The target is a bacterial oxidative damage protection protein, or possibly one domain of it, and the binder is a nanobody.

Target sequence: MADVTCTRCSTTREGFERPPFPGAIGARVVTEICKDCWGQWLKQQTMLINHYGLNVMDPQARTFLTRNMDAFLFKGGQADDVDTSKQGTITY

Starting binder: QLQLVESGGGLVQPGGSLRLSCEASGFTSNILQMGWYRQAPGKQRELVAFINMYGRPGYADSVKGRFTISRDNAKNTVYLQMNSLRPEDTAIYYCAALAYRGYHFGDYWGKGTPVTVSS

In silico complex, binder last:
């Protein structure tokens, strides 16, 4: 069990010993993101999937979710805005 | 462990109907999405239909107007009503679920149920 000084919440909290997600993002999560902030991303991901009706087995939907993950965890912003003038259209 | 069990497959004539069922058991509280995929011999597995936790469905273009996905929340069961069946609908039909497992987001699959549409 390892603590991390989380770059998202600026608090030293329990982090991951092994990546919870593959690839470069997962490696970065191990070094920079606490379990609490990752858990918040999982809730946000659920909302995105259900709001946009994503088929998560589609590579385009996975790309959309990965972009939102990166923004949510590391860019200090919301994953994606719901804009009624845009009708929530995504490429998927 | 989350388990998905399909039923309702079989042999049917063109123009006929079948209703597939998929019952989820085990750790079902974290299921976000369930759906049906199919794989014909020599072809890639393809999406047929899916439904989210709020009951919003989606369909492949090849089945729109002929197939209907629905769910029974009380039974943790998803159905695929297949009408106006064609020989090209012949495939093994797989139930799939998207769910969290701890901190991981994962795909769960049934063993498949064969559907044959032939004279």
């Amino acid at each position: 069990m390892a603590d991390v000084t989380c770059t998202r919440c600026s608090t030293t909290r329990e982090g991951f010993e092994r990546p919870p997600f593959p690839g470069a993002i997962g490696a970065r999560v191990v070094t920079e993101i606490c379990k609490d902030c990752w858990g918040q991303w999982l809730k946000q991901q659920t909302m995105l999937i259900n709001h946009y009706g994503l088929n998560v087995m589609d590579p385009q939907a996975r790309t959309f979710l990965t972009r939102n993950m990166d923004a949510f965890l590391f860019k200090g912003g919301q994953a994606d805005d719901v804009d009624t003038s845009k009708q929530g259209t995504i490429t998927y | 462990q989350l388990q998905l069990v399909e039923s309702g497959g079989g042999l049917v004539q063109p123009g006929g109907s079948l209703r597939l069922s998929c019952e989820a058991s085990g750790f079902t509280s974290n299921i976000l999405q369930m759906g049906w995929y199919r794989q014909a011999p020599g072809k890639q597995r393809e999406l047929v239909a899916f439904i989210n936790m709020y009951g919003r469905p989606g369909y492949a273009d090849s089945v729109k107007g002929r197939f209907t996905i629905s769910r029974d929340n009380a039974k943790n069961t998803v159905y695929l009503q297949m009408n106006s069946l064609r020989p090209e609908d012949t495939a093994i039909y797989y139930c799939a679920a998207l769910a969290y497992r701890g901190y991981h987001f994962g795909d769960y699959w049934g063993k498949g149920t064969p559907v044959t549409v032939s004279s």

The site on the target includes a helical stretch from Lys35 to His51, a loop from Gly53 to Met57, nearby Arg62, and loop residues Phe16 and Pro20. Numbering is sequential along each chain, not by an antibody scheme.

All structures and binding changes here are computational predictions, not observations. Each mutant swaps binder residues in the baseline, the best design so far.

Binder Met53 rests against target Asn50, while binder Asp107 touches target Met57 and forms a salt bridge with Arg62. Is Met53→Glu + Asp107→Thr a predicted improvement in binding?

Result: Yes, a large one, and it becomes the baseline. Glu53 hydrogen-bonds to Asn50, and Thr107 keeps the Met57 contact without the salt bridge. A polar partner may suit Asn50, but neither swap can be credited alone.

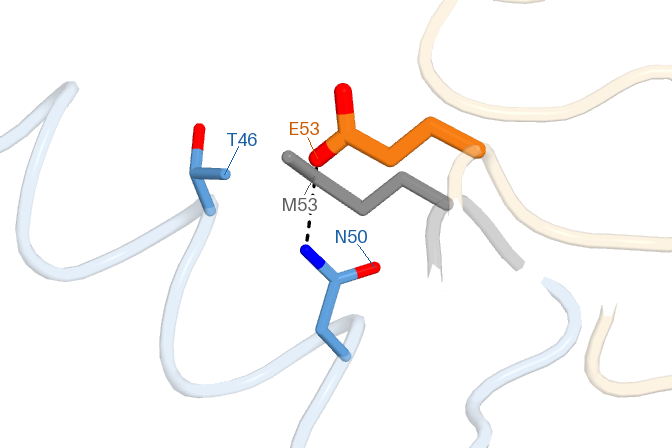
Met53→Glu near target Thr46 and Asn50, with the old side chain gray, the new one orange and target residues blue. Throughout, dashed lines are the polar contacts of just the one model drawn; only those that persist from model to model count as bonds in the text.

Binder Arg56 touches target Tyr92. Binder Tyr103 lies against target Phe16, Lys35 and Trp38, its backbone hydrogen-bonding to Trp38. Is the binder expected to bind better with Arg56→Leu + Tyr103→Ala?

Result: No, far worse. No reliable complex emerges. Losing the ring's broad packing is a plausible cause, though Leu56 may contribute.

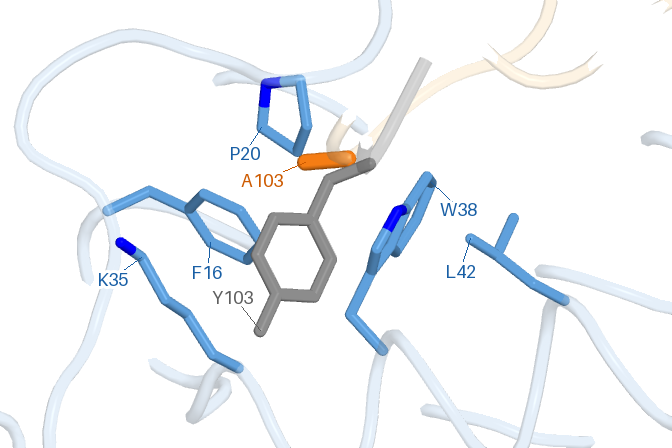
Tyr103→Ala near target Phe16, Lys35 and Trp38.

Binder Phe105, in CDR3, packs against target Ile49 and Val56. If the baseline acquires Phe105→Gln, which way does predicted binding move?

Result: Downward. Gln105 hydrogen-bonds to target Gln45, which apparently cannot make up for uncovering hydrophobic side chains.

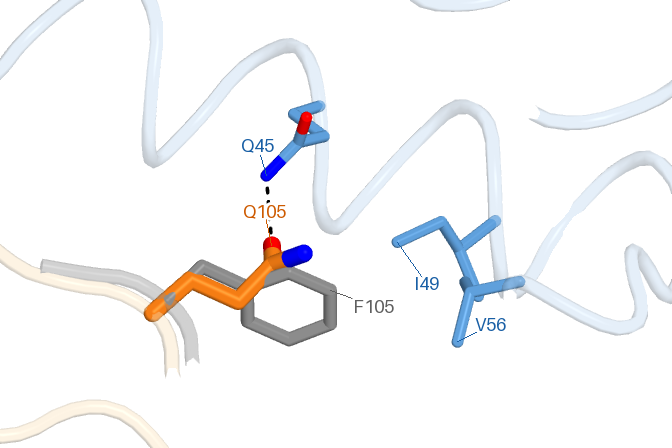
Phe105→Gln with target Gln45, Ile49 and Val56.

Binder Gln33, in CDR1, hydrogen-bonds to the backbone of target Leu54. Is modelled binding worse after Gln33→Leu?

Result: Yes, far worse. The binder cannot be placed with confidence. Leucine's side chain forms no hydrogen bonds, so an anchor is probably lost.

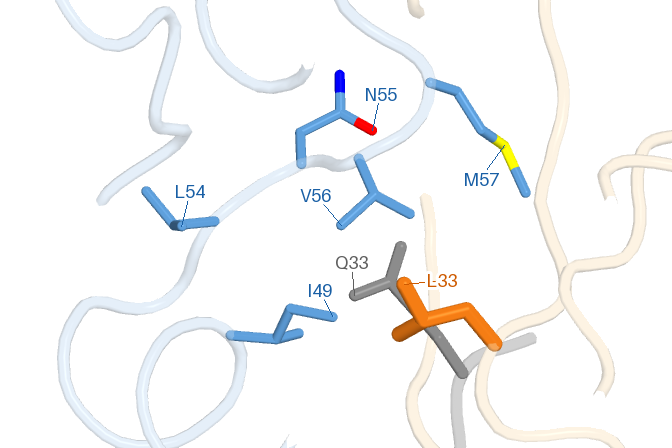
Gln33→Leu beside target Leu54, Asn55 and Val56.

Binder Asn52 grazes target Asn50, and binder Phe105 covers target Ile49 and Val56. Does Asn52→Asp + Phe105→His undermine the baseline's predicted binding?

Result: Yes, severely. There is no dependable pose to interpret. The added charge, the more polar ring or both could be responsible.

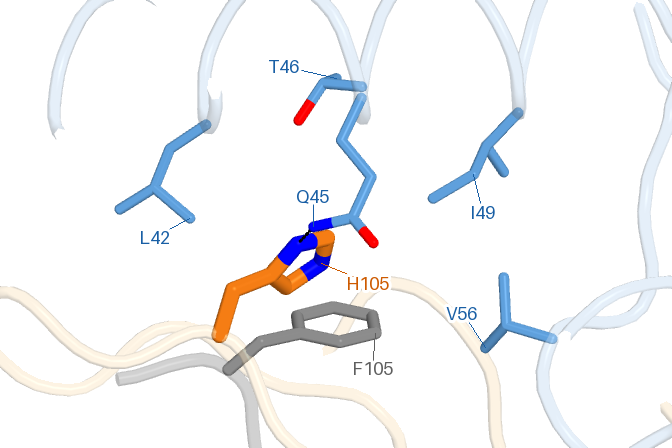
Phe105→His near target Gln45, Ile49 and Val56.

Binder Gln33 bonds to the target backbone at Leu54. Does Gln33→Trp represent an improvement in computed binding?

Result: No, a regression. Trp33 only brushes target Ile49 and Leu54. Binder Phe50 trades target Leu54 and Asn55 for Tyr92, and binder Glu53 loses its hydrogen bond, suggesting that the bulky ring displaces its neighbors.

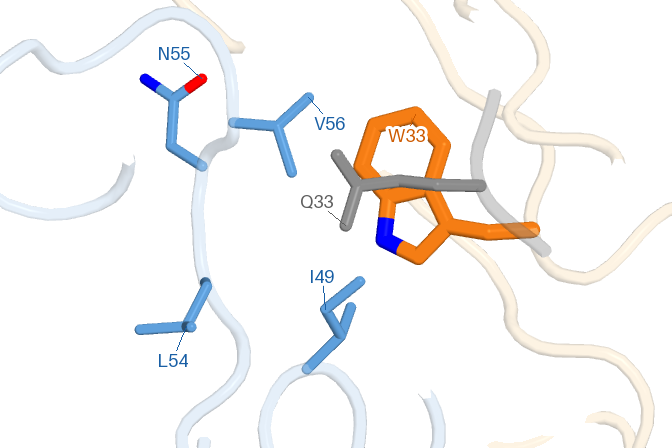
Gln33→Trp beside target Ile49 and Leu54.

Binder Leu98, in CDR3, sits against target Val56. Is predicted binding better with Leu98→Ala?

Result: Yes, better, and the swap joins the baseline. Ala98 hardly reaches Val56, but binder Gln33 now packs against that residue and hydrogen-bonds to its backbone. The smaller side chain seems to let the target loop settle against Gln33.

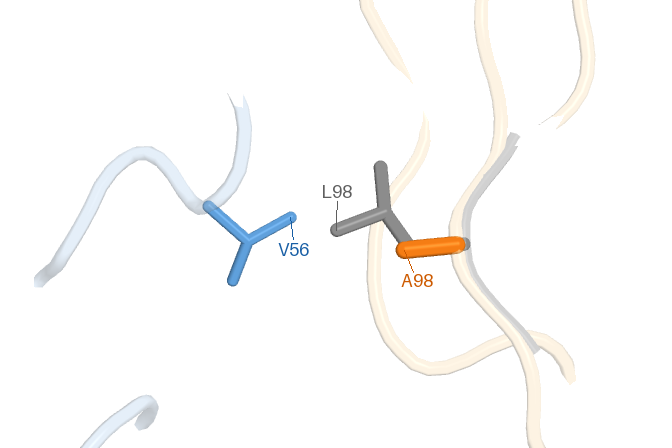
Leu98→Ala beside target Val56.

Binder Gln33 holds the target backbone at Leu54 and Val56. Binder Tyr100 lies on target Leu42, hydrogen-bonding to its backbone and to Gln45 and Thr46. Where is binding expected to move with Gln33→His + Tyr100→Asn?

Result: Sharply downward. His33 touches target Asn55 and keeps the Val56 bond, but not the Leu54 bond. Asn100 scarcely reaches Thr46, and binder Glu53, Tyr103 and His104 lose contacts. Both swaps may contribute.

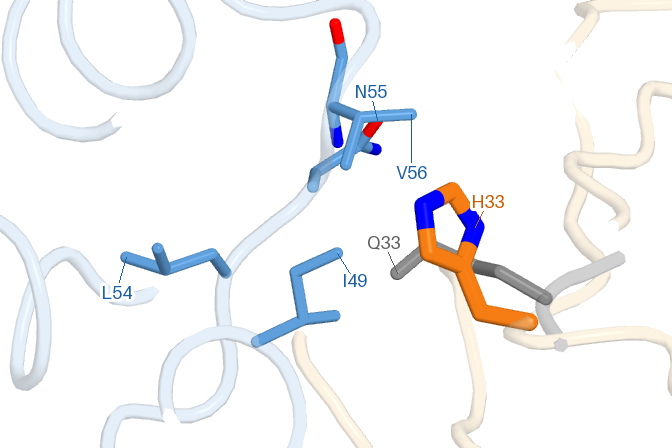
Gln33→His with target Leu54, Asn55 and Val56.

Binder Leu32 touches target Thr46, while binder His104 rests on target Pro20 and bonds to its backbone. Is the binder predicted to be worse after Leu32→Tyr + His104→Tyr?

Result: Yes, much worse. Tyr32 meets target Ile49 and Val56 instead, and Tyr104 keeps the packing without the bond. Binder Glu53 and Trp109 also lose contacts, so the larger rings may shift the fit.

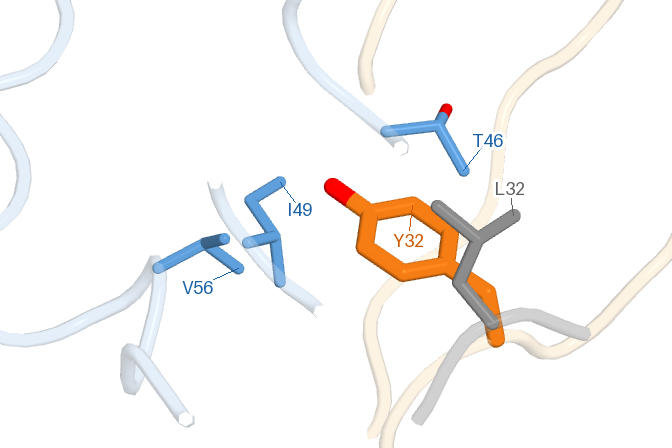
Leu32→Tyr with target Thr46, Ile49 and Val56.

Binder Phe105 covers target Ile49 and Val56, while its neighbor Gly106 has no lasting contact. Does Phe105→Leu + Gly106→Pro undermine modelled binding?

Result: Yes, it does. A backbone hydrogen bond from Leu105 to target Arg62 replaces the packing, and Pro106 skims Arg62. The lost ring or a stiffened loop could explain the decline.

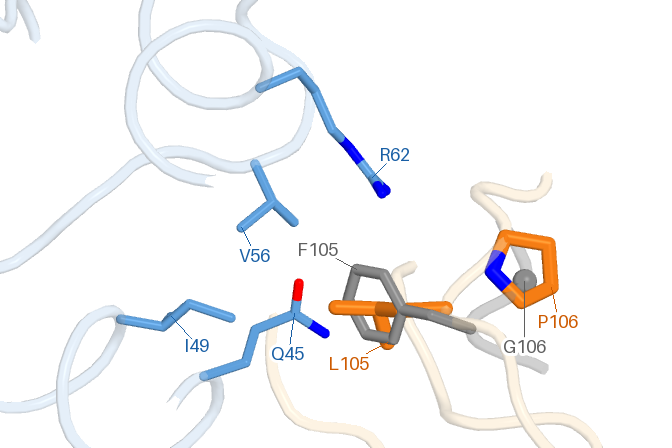
Phe105→Leu + Gly106→Pro near target Ile49, Val56 and Arg62.

Binder Tyr100 engages Leu42, Gln45 and Thr46 on the target helix. Is Tyr100→Arg a predicted improvement?

Result: No, a large regression. Arg100 keeps these partners but drops the bond to the Leu42 backbone, and binder Leu32, Phe50 and Glu53 lose contacts. A flexible, charged chain may seat the binder less well than a rigid ring.

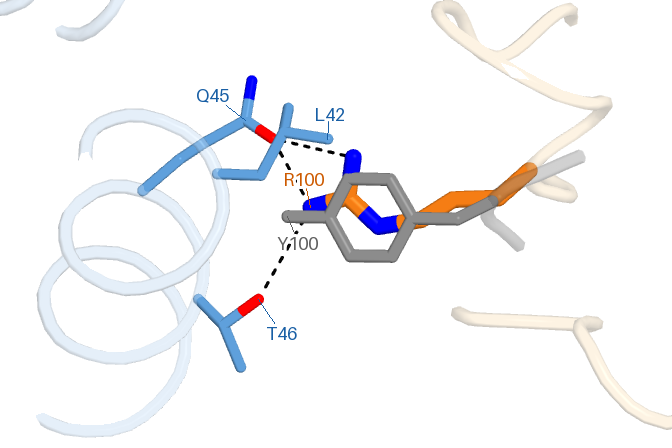
Tyr100→Arg with target Leu42, Gln45 and Thr46.

Binder Gly58, in CDR2, makes no consistent target contact. Is computed binding better with Gly58→Asn?

Result: Yes, better, and this mutant becomes the baseline. Asn58 only grazes target Gly53, so the contacts do not explain the gain.

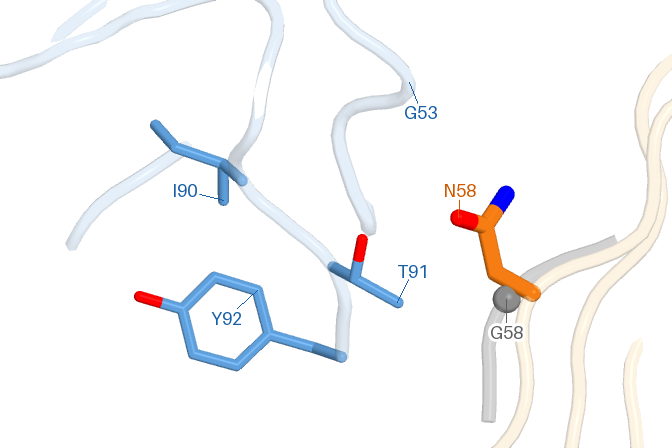
Gly58→Asn near target Gly53, Ile90, Thr91 and Tyr92.

Binder Phe50 lies along target Gly53, Leu54 and Asn55, while binder Tyr100 grips the target helix. Which way would Phe50→Val + Tyr100→Thr move predicted binding?

Result: Downward. Val50 just reaches Asn55, and Thr100 just reaches target Leu42. Both seem too short, and new contacts from binder Asn52 and Phe105 do not compensate.

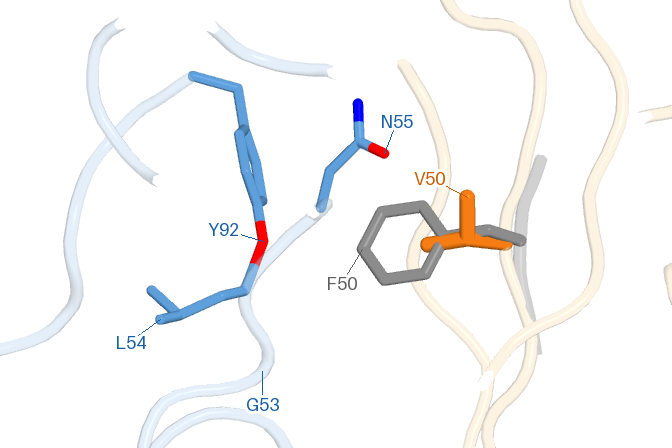
Phe50→Val beside target Gly53, Leu54 and Asn55.

Binder Tyr108, in CDR3, makes only faint contact with target Met57. Is binding expected to be worse after Tyr108→Lys?

Result: Yes, far worse. Lys108 has no stable target partner. Binder Tyr103 and His104 gain contacts around target Pro20, while binder Leu32, Phe50 and Tyr100 lose some. Tyr108 may support the shape of CDR3.

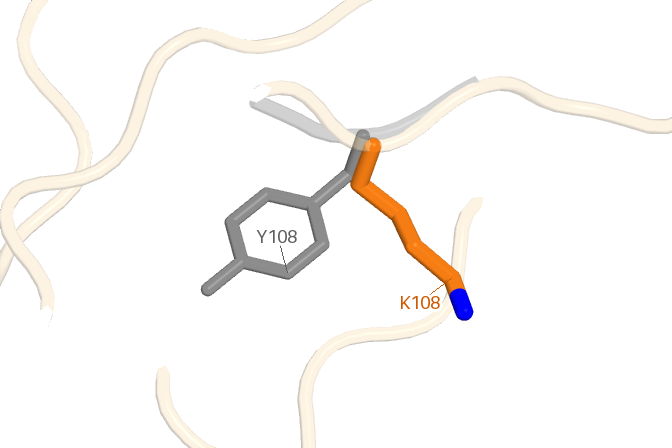
Tyr108→Lys, with the old binder overlaid on the new pose and no target residue close enough to draw.

Binder Leu32 meets target Thr46, and binder Tyr103 meets target Phe16, Lys35 and Trp38. Does Leu32→Tyr + Tyr103→His undermine predicted binding?

Result: Yes, greatly. Tyr32 moves to target Ile49, while His103 touches Phe16 and Pro20 but leaves Lys35 and Trp38. Binder Tyr100 loses its bonds to target Leu42 and Thr46. Either swap could be disturbing the fit along the helix.

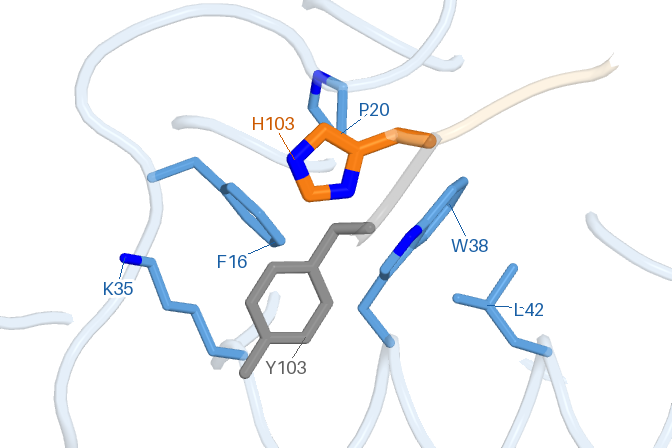
Tyr103→His with target Phe16, Pro20, Lys35 and Trp38.

Binder Tyr100 both packs against and hydrogen-bonds to the target helix. Does Tyr100→Leu improve modelled binding?

Result: No, it is a regression. Leu100 still rests on target Leu42, and binder Asn52 and Phe105 gain contacts, but tyrosine's hydrogen bonds are gone. Packing alone appears insufficient.

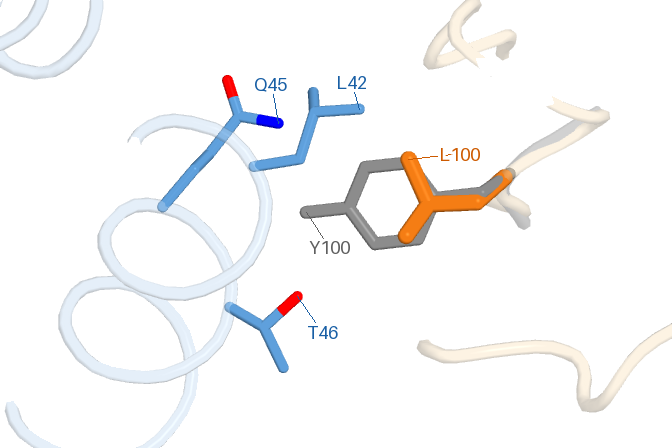
Tyr100→Leu with target Leu42, Gln45 and Thr46.

In this baseline, binder Glu53 only brushes target Thr46 and Asn50. Is the binder predicted to bind better with Glu53→Leu?

Result: No, worse. Leu53 makes no persistent contact, and binder Gln33 loses its packing against target Val56. These polar surroundings may favor glutamate, though its faint contacts leave the reason uncertain.

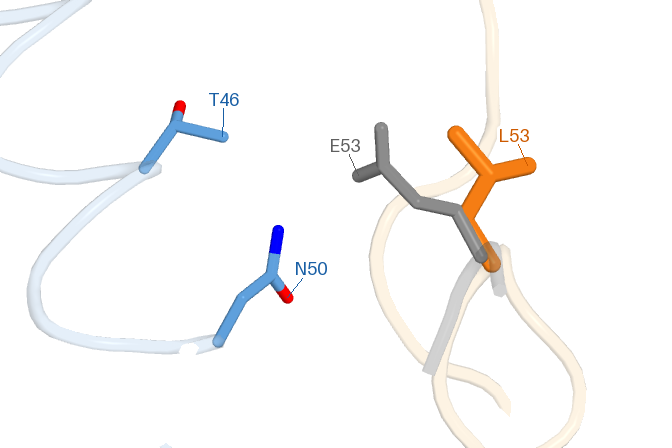
Glu53→Leu near target Thr46 and Asn50.

Binder Asn52, in CDR2, lightly touches target Asn50. If the baseline acquires Asn52→Asp, where does predicted binding go?

Result: Probably nowhere; it stays about level, and the baseline is kept. Asp52 makes the same light contact. This points to Phe105→His as the likelier problem in the earlier pairing, although the baseline has since changed.

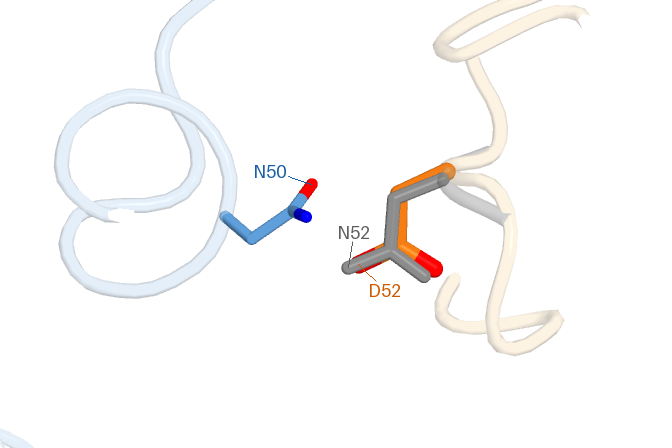
Asn52→Asp beside target Asn50.

The best design carries Met53→Glu + Gly58→Asn + Leu98→Ala + Asp107→Thr. It has a confidently modelled interface and is predicted to bind far better than the start.

Final binder: QLQLVESGGGLVQPGGSLRLSCEASGFTSNILQMGWYRQAPGKQRELVAFINEYGRPNYADSVKGRFTISRDNAKNTVYLQMNSLRPEDTAIYYCAAAAYRGYHFGTYWGKGTPVTVSS

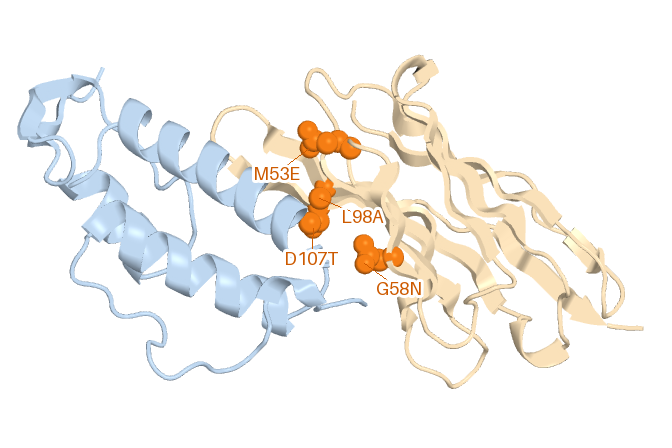
The whole final complex, with the target pale blue, the binder pale orange and side chains that differ from the start as orange spheres.

The predictions favor a binder with aromatic CDR3 residues along the target helix. Tyr100 combines packing with hydrogen bonds at target Leu42, Gln45 and Thr46, and Phe105 covers target Ile49 and Val56. Tyr103 spans target Phe16, Lys35 and Trp38, although the case for it, as for binder Leu32, rests on paired swaps.

At the target loop, they favor binder Gln33 bonding to the backbone, with a small residue at 98 to leave room. Binder Phe50, Tyr37, Thr107 and Trp109 also line this loop, and the salt bridge to target Arg62 appears dispensable. Among binder positions with little contact, glutamate is favored at 53, asparagine at 58 and tyrosine at 108.

The predictions argue against leucine or tryptophan at binder position 33, giving up the rings at 100 or 105, leucine at 53 and lysine at 108.